A tyrosine on one strand of the target, a DUF1885 domain-containing protein, meets a tryptophan, an isoleucine and a leucine from the starting nanobody. The rest of the site is mostly strands too, with two acidic side chains, a glutamine and a histidine near the N-terminus. All structures here are predicted, and every binding outcome is computed from them, not measured.

Target sequence: MQHAFIKLVSKSKKQSVSLDDIKEFFQYYKTITSQTGTQIHYAYADFAFPYEIVDTSDSTLELKSNHERYNCIYVGVDSENDQTFIQISLPSTATFGDKGKANEFFRFLAKKLEGELQLFNGRTMYFYKR

Starting nanobody: EVQLVESGGGLVQPGGSLTLSCAASGSTSGIKTMAWYRQAPGKKRELVAGIKRNGSTNYMDSVKGRFTISRDNAKNSVYLQMNSLRAEDTAVYYCAASEWRHRPIEELIDYWGQGTLVTVSS

Structure prediction before any mutation:
């Protein structure tokens, strides 16, 4: 399994997010990428965001795909010690395509939220002003 | 590496009680969620109960009110108190641990125990 997460800190744009907020970020991502690749890439929105968003619990989403190059990604929102964490996780059945998309989505989310991003490789990126 | 070792399985009469224990050893700092799964003969493995690092719990419907999951974060141990046992509870019980922070998802379990048999029989 591979796990990455975004920590929301006091300097972040928001100190907490809901699962609905995360769904809205994915819808926004799909919208902006479809506008970029419209006529030349008639399926670009599907390749940019090749997943269906499926609720699995009050705190968890499954991004599920029927496309040959993708399978699924899990996204969760939780709090620990009064800090909000957004976790993205790749099951053992995840593809290299899923990993690439997970990296794209989490860099986008961390930048939008101005959070602290820990990548799958353990590197940390900071998107908040200091 | 994490190793999970279950104990406490055995033979018990219907209506009886049993406590399962599981100790995690090795590189345990990444463990966030622990759980018990069970598999009866001819059936798929199913989540029985899960517990997050903060103590939040979840249970399958058929065991609510009868089973209690608990954990000791300092010992990296998880327990399942099973009361009012029924024949349908007969299964191999597996300890599970994950770096996933939420309600257990079988596909995200990072570590599995080898299982302990619980037999409920008159």
């Amino acid at each position: 399994m591979q796990h990455a997460f975004i920590k929301l800190v006091s300097k972040s744009k928001k100190q907490s997010v809901s699962l609905d907020d995360i769904k809205e970020f994915f819808q926004y991502y799909k919208t902006i990428t479809s506008q970029t690749g419209t006529q030349i890439h008639y399926a670009y929105a599907d390749f940019a965001f090749p997943y269906e968003i499926v609720d699995t619990s009050d705190s968890t989403l499954e991004l599920k795909s029927n496309h040959e190059r993708y399978n699924c990604i899990y996204v969760g929102v939780d709090s620990e010690n009064d800090q909000t964490f957004i976790q993205i996780s790749l099951p053992s059945t995840a593809t290299f395509g899923d990993k690439g998309k997970a990296n794209e989505f989490f860099r986008f989310l961390a930048k939008k939220l101005e959070g602290e991003l820990q990548l799958f490789n353990g590197r940390t990126m900071y998107f908040y002003k200091r | 590496e994490v190793q999970l070792v279950e104990s406490g399985g055995g033979l018990v009469q219907p209506g009886g009680s049993l406590t399962l224990s599981c100790a995690a050893s090795g590189s345990t700092s990444g463990i966030k969620t622990m759980a018990w799964y069970r598999q009866a003969p001819g059936k798929k493995r199913e989540l029985v109960a899960g517990i997050k690092r903060n103590g939040s719990t979840n249970y399958m419907d058929s065991v609510k009110g009868r089973f209690t999951i608990s954990r000791d974060n300092a010992k990296n141990s998880v327990y399942l108190q099973m009361n009012s046992l029924r024949a349908e509870d007969t299964a191999v019980y597996y300890c599970a641990a994950s770096e996933w922070r939420h309600r257990p998802i079988e596909e995200l379990i990072d570590y599995w125990g080898q299982g302990t048999l619980v037999t409920v029989s008159s």

Numbering is sequential along each chain, not by an antibody scheme. The binder starts with nearly all its contacts in CDR3, between E99 and D110, while K52 in CDR2 forms a salt bridge with target D78.

## Step 1: E99→R + E107→D

Binder E99 rests against target H3 and makes a backbone hydrogen bond to target Q87; E107 only grazes the target. The pair likely makes a far tighter binder than the start, and is carried forward.

R99 keeps both contacts and adds a hydrogen bond to the backbone of target M1, while D107 stays peripheral. The contacts point toward the arginine, but neither replacement is tested alone here.

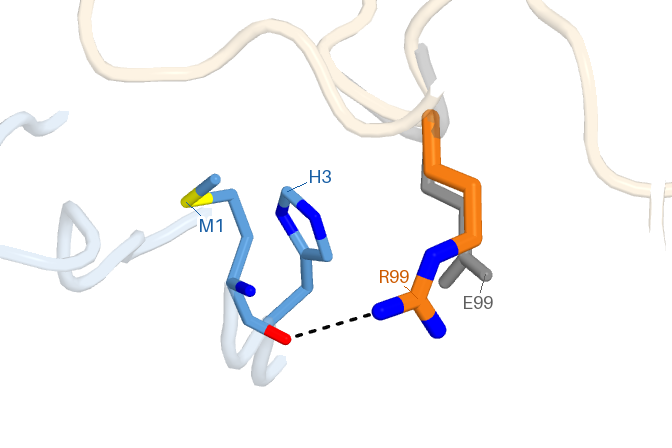
E99→R beside target M1 and H3, with the old side chain gray, the new one orange and target residues blue. These views use one predicted model apiece and draw its polar contacts as dashes; only those that persist from model to model count as bonds in the text.

## Step 2: R99→D + D110→Y

Binder R99 and D110 both touch target M1 and H3, with D110 hydrogen-bonding to the histidine. Under these replacements, the interface is predicted to become far weaker.

No reliable pose emerges. Changing both partners of the target's N-terminal segment may leave it poorly held.

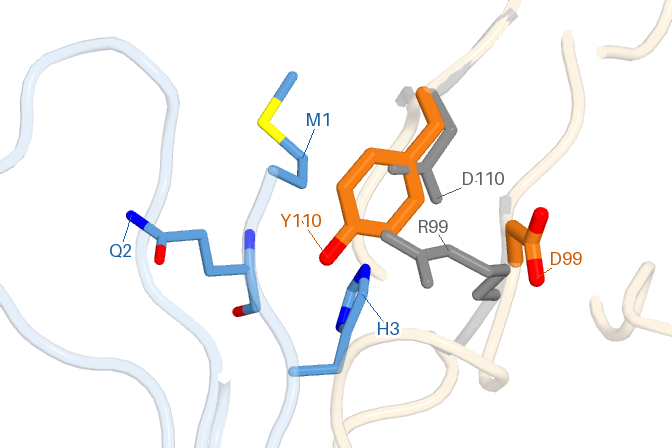
R99→D + D110→Y laid onto the earlier design's pose, near target M1, Q2 and H3.

## Step 3: R99→P + D107→G

Binder R99 contacts target M1, H3 and Q87; D107 hardly reaches the surface. With both replacements logged, predicted affinity worsens.

P99 retains the H3 and Q87 contacts but loses the bond to M1. G107 gains a backbone hydrogen bond with target S92, and binder H102 now touches target T60. These gains apparently do not cover the cost.

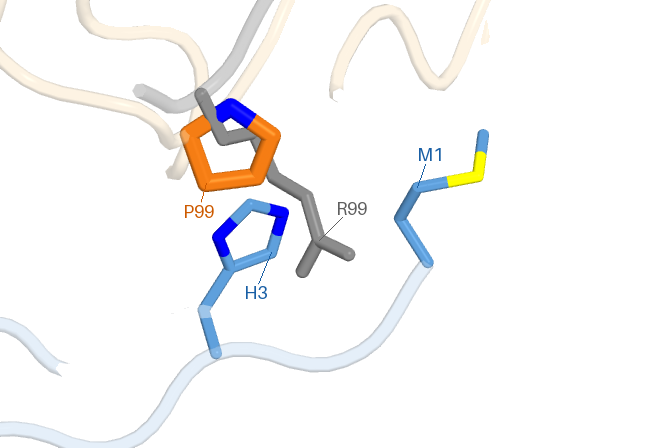
R99→P beside target M1 and H3.

## Step 4: R99→H

Only binder R99, the partner of target M1, H3 and Q87, changes. The replacement likely makes a looser binder than the best design so far.

H99 keeps the H3 and Q87 contacts, but not the bond to M1. This isolates a contribution from arginine, plausibly through its longer reach or positive charge.

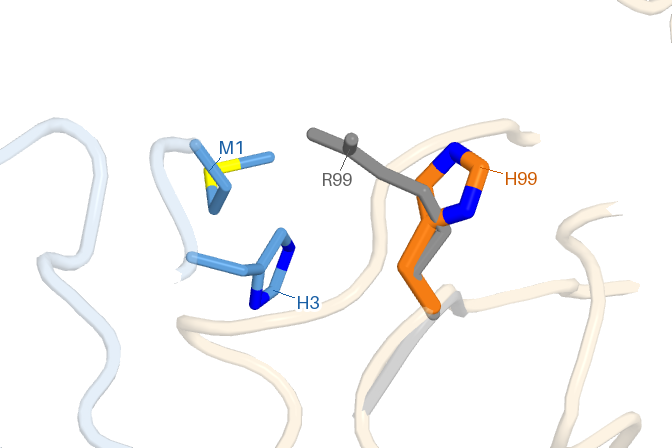
R99→H beside target M1 and H3.

## Step 5: H102→L

Binder H102 lies over target G76, V77 and D78 and hydrogen-bonds to target S59. With leucine there, the interface is expected to become stronger, and the replacement is kept.

L102 covers the same residues without the hydrogen bond. Binder K52 regains its salt bridge with target D78, and binder D107 bonds to target Y74. Removing histidine may let neighboring residues settle better, so the gain need not come from leucine's own packing.

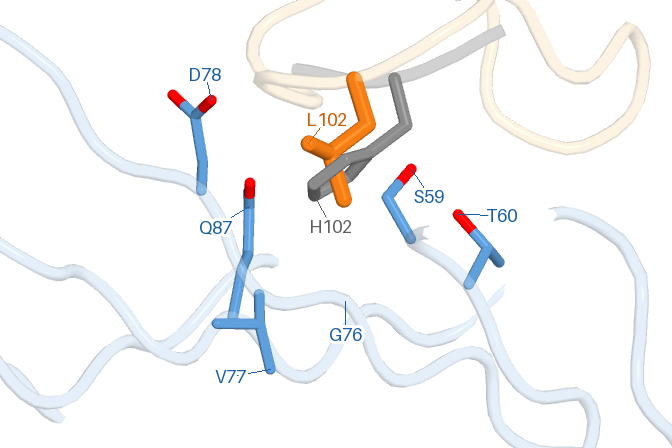
H102→L among target S59, T60, G76, V77, D78 and Q87.

## Step 6: K32→Y + R99→E + L102→F

Binder K32, in CDR1, has no stable contact; R99 meets target M1, H3 and Q87, and L102 covers target S59 and G76 to D78. With all three logged, predicted affinity is roughly maintained, so the step 5 design stays.

Y32 touches target E80, F102 extends to target T60, F85 and Q87, and binder R101 reaches target F5. Position 99 loses its M1 bond, and binder W100, R101 and D107 lose interactions with target G76, D78 and Y74, respectively. Gains and losses may cancel.

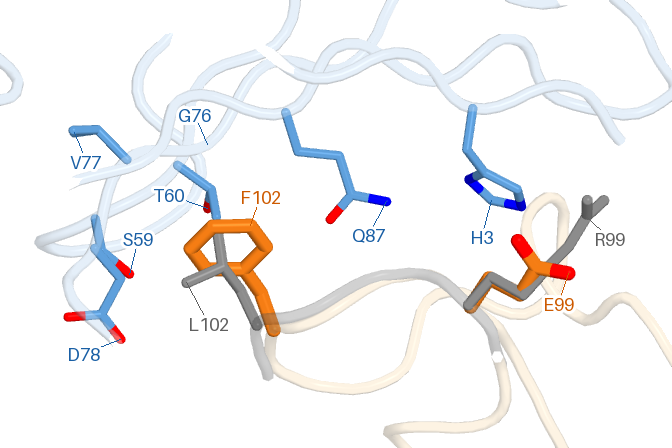
L102→F + R99→E with target H3, S59, T60, G76 to D78 and Q87.

## Step 7: R99→Y + D107→L + L108→M

Binder R99 bonds to target M1 and D107 to target Y74, while L108 nestles against target Y74, S89 and P91. Together, the replacements likely make a far looser binder than the best design so far.

The variant cannot be placed with confidence. Lost hydrogen bonds and altered packing around Y74 could both contribute.

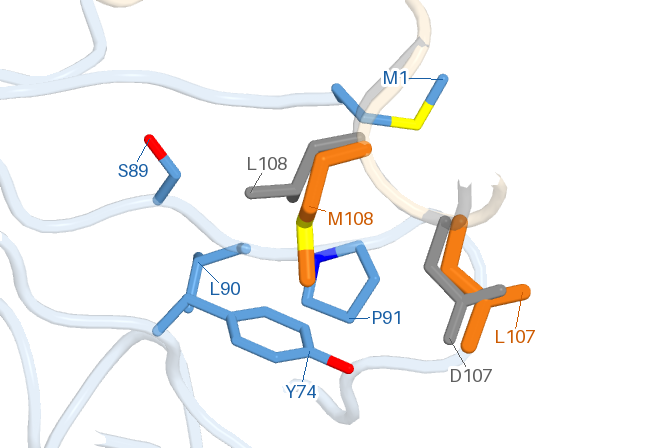
L108→M + D107→L overlaid on the earlier pose, near target M1, Y74 and S89 to P91.

## Step 8: R99→G + W100→K + L108→V

Binder W100 spreads across target T60, Y74, V75, G76, Q87 and S89, with R99 at target H3 and L108 sharing Y74 and S89. Under this set, the modelled interface becomes much weaker.

No dependable pose remains. Lysine is probably a poor substitute for the broad indole ring, though the two shortened side chains may also matter.

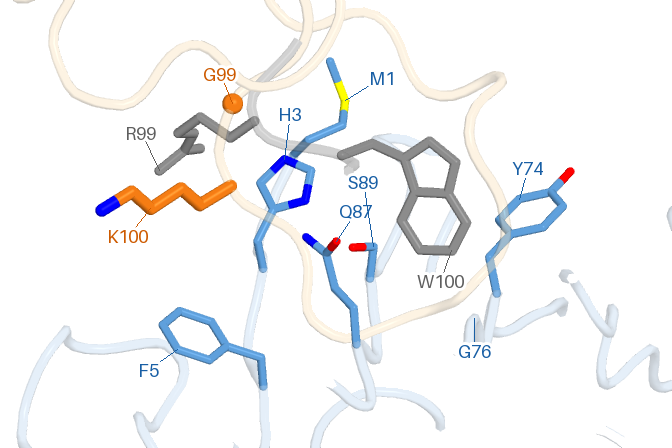
W100→K + R99→G overlaid on the earlier pose, with target residues including H3, Y74, Q87 and S89.

## Step 9: D110→Y

Binder D110 sits against target M1 and H3 and hydrogen-bonds to H3. Logged alone, this replacement greatly worsens predicted affinity.

Y110 touches only M1. Binder R99 loses its M1 bond, and binder R101 loses its salt bridge with target D78 while gaining contact with target F5. A small carboxylate seems to suit the histidine much better than a bulky ring, which could also account for much of step 2.

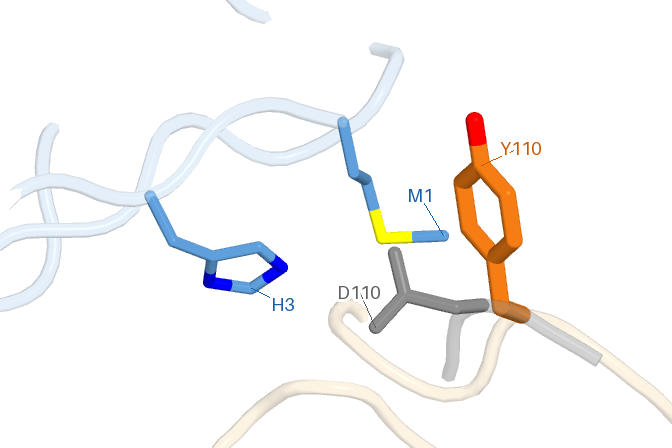
D110→Y beside target M1 and H3.

## Step 10: L102→G

Binder L102 lies on target S59, G76, V77 and D78. Glycine likely makes the binder neither tighter nor looser than the best design so far, which stays in place.

G102 has no lasting contact. Binder R53, in CDR2, gains a salt bridge with target E80, while binder R99 and R101 lose their bonds to target M1 and D78. Leucine's packing appears dispensable, or is offset by the new charge pair.

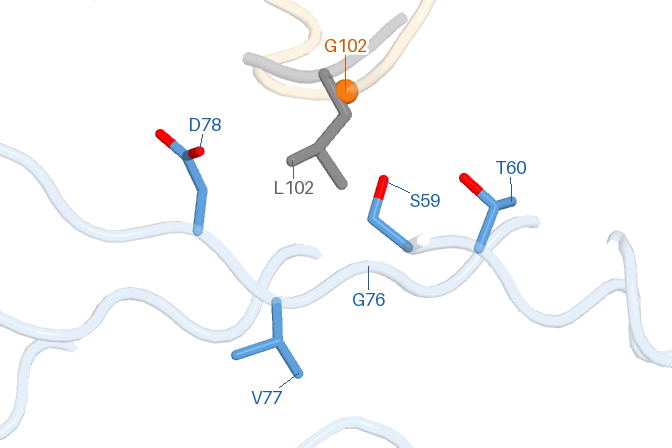
L102→G over target S59, T60 and G76 to D78.

## Step 11: K32→Y + L102→G + R103→L

Of these binder residues, only L102 steadily touches the target, at S59 and G76 to D78. Under the three replacements, the interface is predicted to become stronger. All are carried forward.

Y32 leans on target F5, while G102 and L103 make no lasting contact. Binder R101 also reaches F5, and R53 pairs with target E80, although R99 loses its bond to target M1. Since L102→G alone changes little, Y32 or L103 probably contributes, perhaps through aromatic packing at F5.

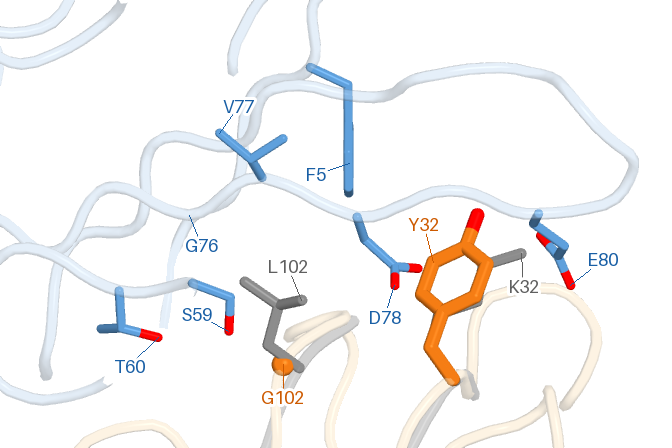
L102→G + K32→Y with target F5, S59, T60, G76 to D78 and E80.

## Step 12: D107→N + L108→Y + D110→L

Binder D107 is marginal, L108 touches target Y74, S89 and P91, and D110 holds target M1 and H3. With this set logged, computed affinity worsens sharply.

No trustworthy pose is found. Leucine cannot reproduce the side-chain bond to H3, and tyrosine may crowd the space at 108.

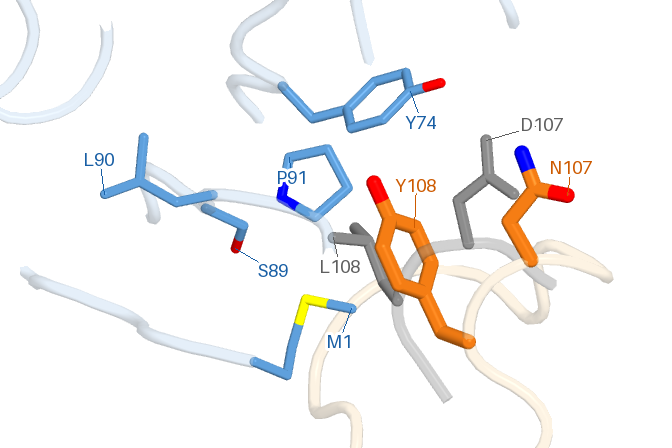
L108→Y + D107→N near target M1, Y74 and S89 to P91.

## Step 13: R99→E + D110→E

Binder R99 contacts target H3 and Q87, and D110 contacts target M1 and H3. Two glutamates likely make a far looser binder than the best design so far.

Both keep the old contacts. Binder Y32 leaves target F5, and D107 settles against target Y74. The contacts do not explain so large a drop; added negative charge or a strained fit near H3 is possible.

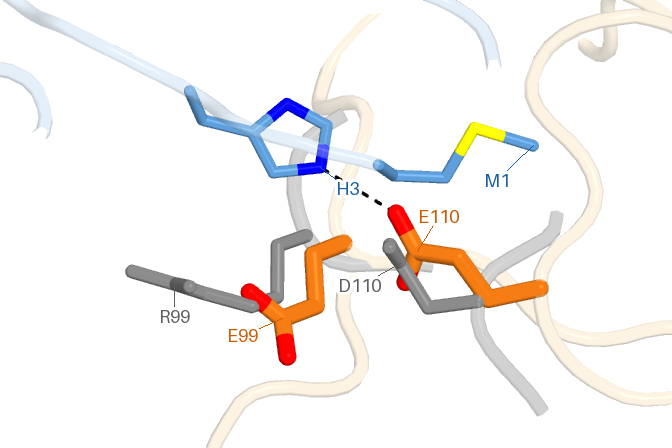
R99→E + D110→E beside target M1 and H3.

## Step 14: R99→N + R101→K

Binder R99 touches target H3 and Q87. R101 forms salt bridges with target D78 and E80 and lies along target F5, F85 and Q87. Under this pair, the interface is expected to become far weaker.

N99 preserves its position's contacts, but K101 keeps only F5 and the backbone bond to Q87. Binder Y32 also slips off F5. The lost salt bridges are a plausible cause, although the change at 99 may share the cost.

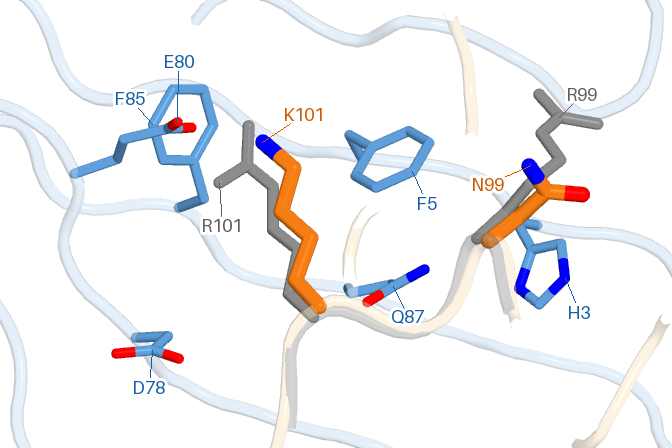
R101→K + R99→N with target H3, F5, D78, E80, F85 and Q87.

## Step 15: W100→H + L108→Y

Binder W100 and L108 both press on target Y74 and S89, among other neighbors. With the pair logged, predicted affinity is much worse.

The binding geometry is uncertain. A smaller, more polar ring at 100 and a larger side chain at 108 may spoil their shared fit.

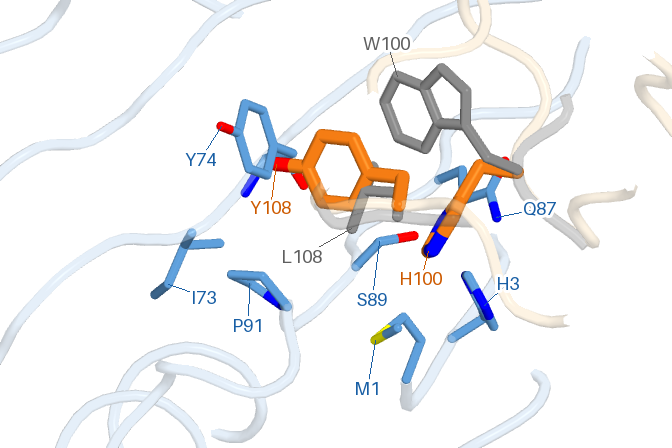
W100→H + L108→Y overlaid on the earlier pose, with target residues including Y74, Q87, S89 and P91.

## Step 16: R53→S + R101→K + I105→L

Binder R53 pairs with target E80, R101 with both D78 and E80, and I105 touches target Y74. These replacements likely make a much looser binder than the best design so far.

S53 scarcely reaches E80, K101 keeps E80 but loses D78, and L105 still meets Y74. Binder Y32 loses target F5. As in step 14, lysine seems unable to span both acids as arginine does, but its effect is not isolated.

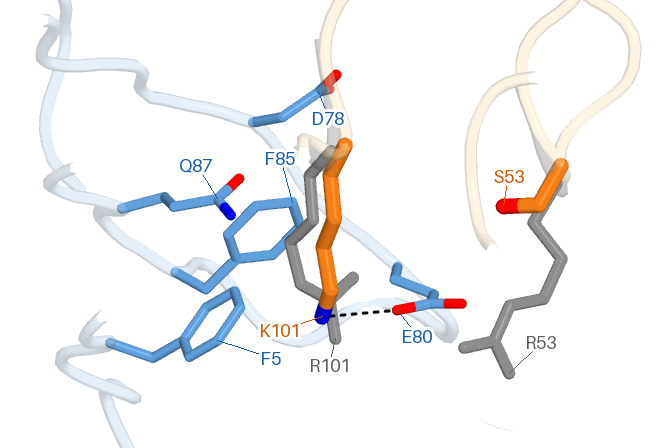
R101→K + R53→S with target F5, D78, E80, F85 and Q87.

## Step 17: W100→L + D110→S

Binder W100 covers the strands around target Y74 and Q87, and D110 bonds to target H3. Under these replacements, the computed interface becomes far weaker.

There is no convincing pose to inspect. Leucine offers less surface than tryptophan and serine lacks aspartate's charge, so both patches may suffer.

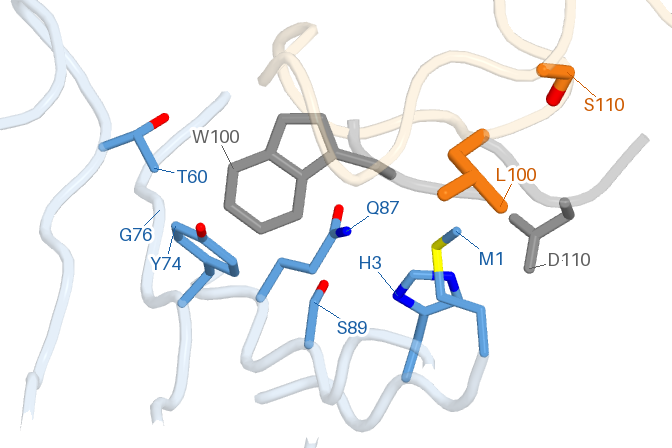
W100→L + D110→S overlaid on the earlier pose, with target residues including M1, H3, Y74 and Q87.

## Step 18: Y32→F + W100→N + I105→H

Binder Y32 touches target F5, while W100 and I105 share target Y74. With all three logged, predicted affinity worsens greatly.

The variant has no well-defined placement. Polar side chains at 100 and 105 may undo the nonpolar packing around Y74; the effect of F32 cannot be separated.

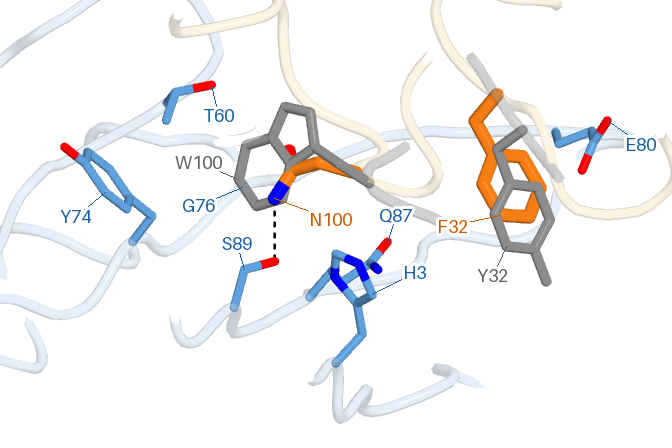
W100→N + Y32→F overlaid on the earlier pose, with target residues including T60, Y74, E80 and Q87.

## The best design and what the target favors

The step 11 design is the best overall, and is predicted to bind far more tightly than the start, in a confidently modelled pose. It carries K32→Y + E99→R + H102→G + R103→L + E107→D.

Final nanobody: EVQLVESGGGLVQPGGSLTLSCAASGSTSGIYTMAWYRQAPGKKRELVAGIKRNGSTNYMDSVKGRFTISRDNAKNSVYLQMNSLRAEDTAVYYCAASRWRGLPIEDLIDYWGQGTLVTVSS

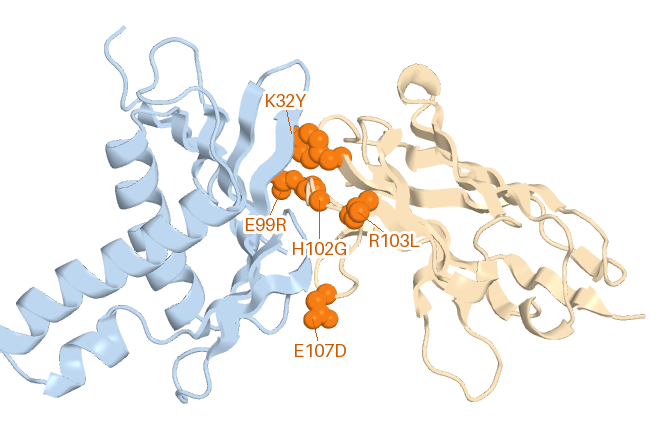
The whole final complex, with the target pale blue, the binder pale orange and side chains that differ from the start as orange spheres.

The predictions favor a broad aromatic side chain at binder position 100, with aliphatic I105 and L108 beside it on target Y74. Every variant replacing W100 or L108 lacks a reliable pose, though each also carries other replacements. Target D78 and E80 appear to want positive partners: binder K52, R53 and especially R101, which spans both acids.

Single replacements give the clearest evidence at target H3, where the predictions favor arginine over histidine at binder position 99 and, strongly, aspartate over tyrosine at 110. Position 102 accepts leucine or glycine, and a tyrosine at 32 may help by meeting target F5.

On these predictions, a design should avoid shrinking W100, reshaping L108, trading R101 for lysine, placing glutamates at both 99 and 110, or giving up the short acidic side chain that faces target H3.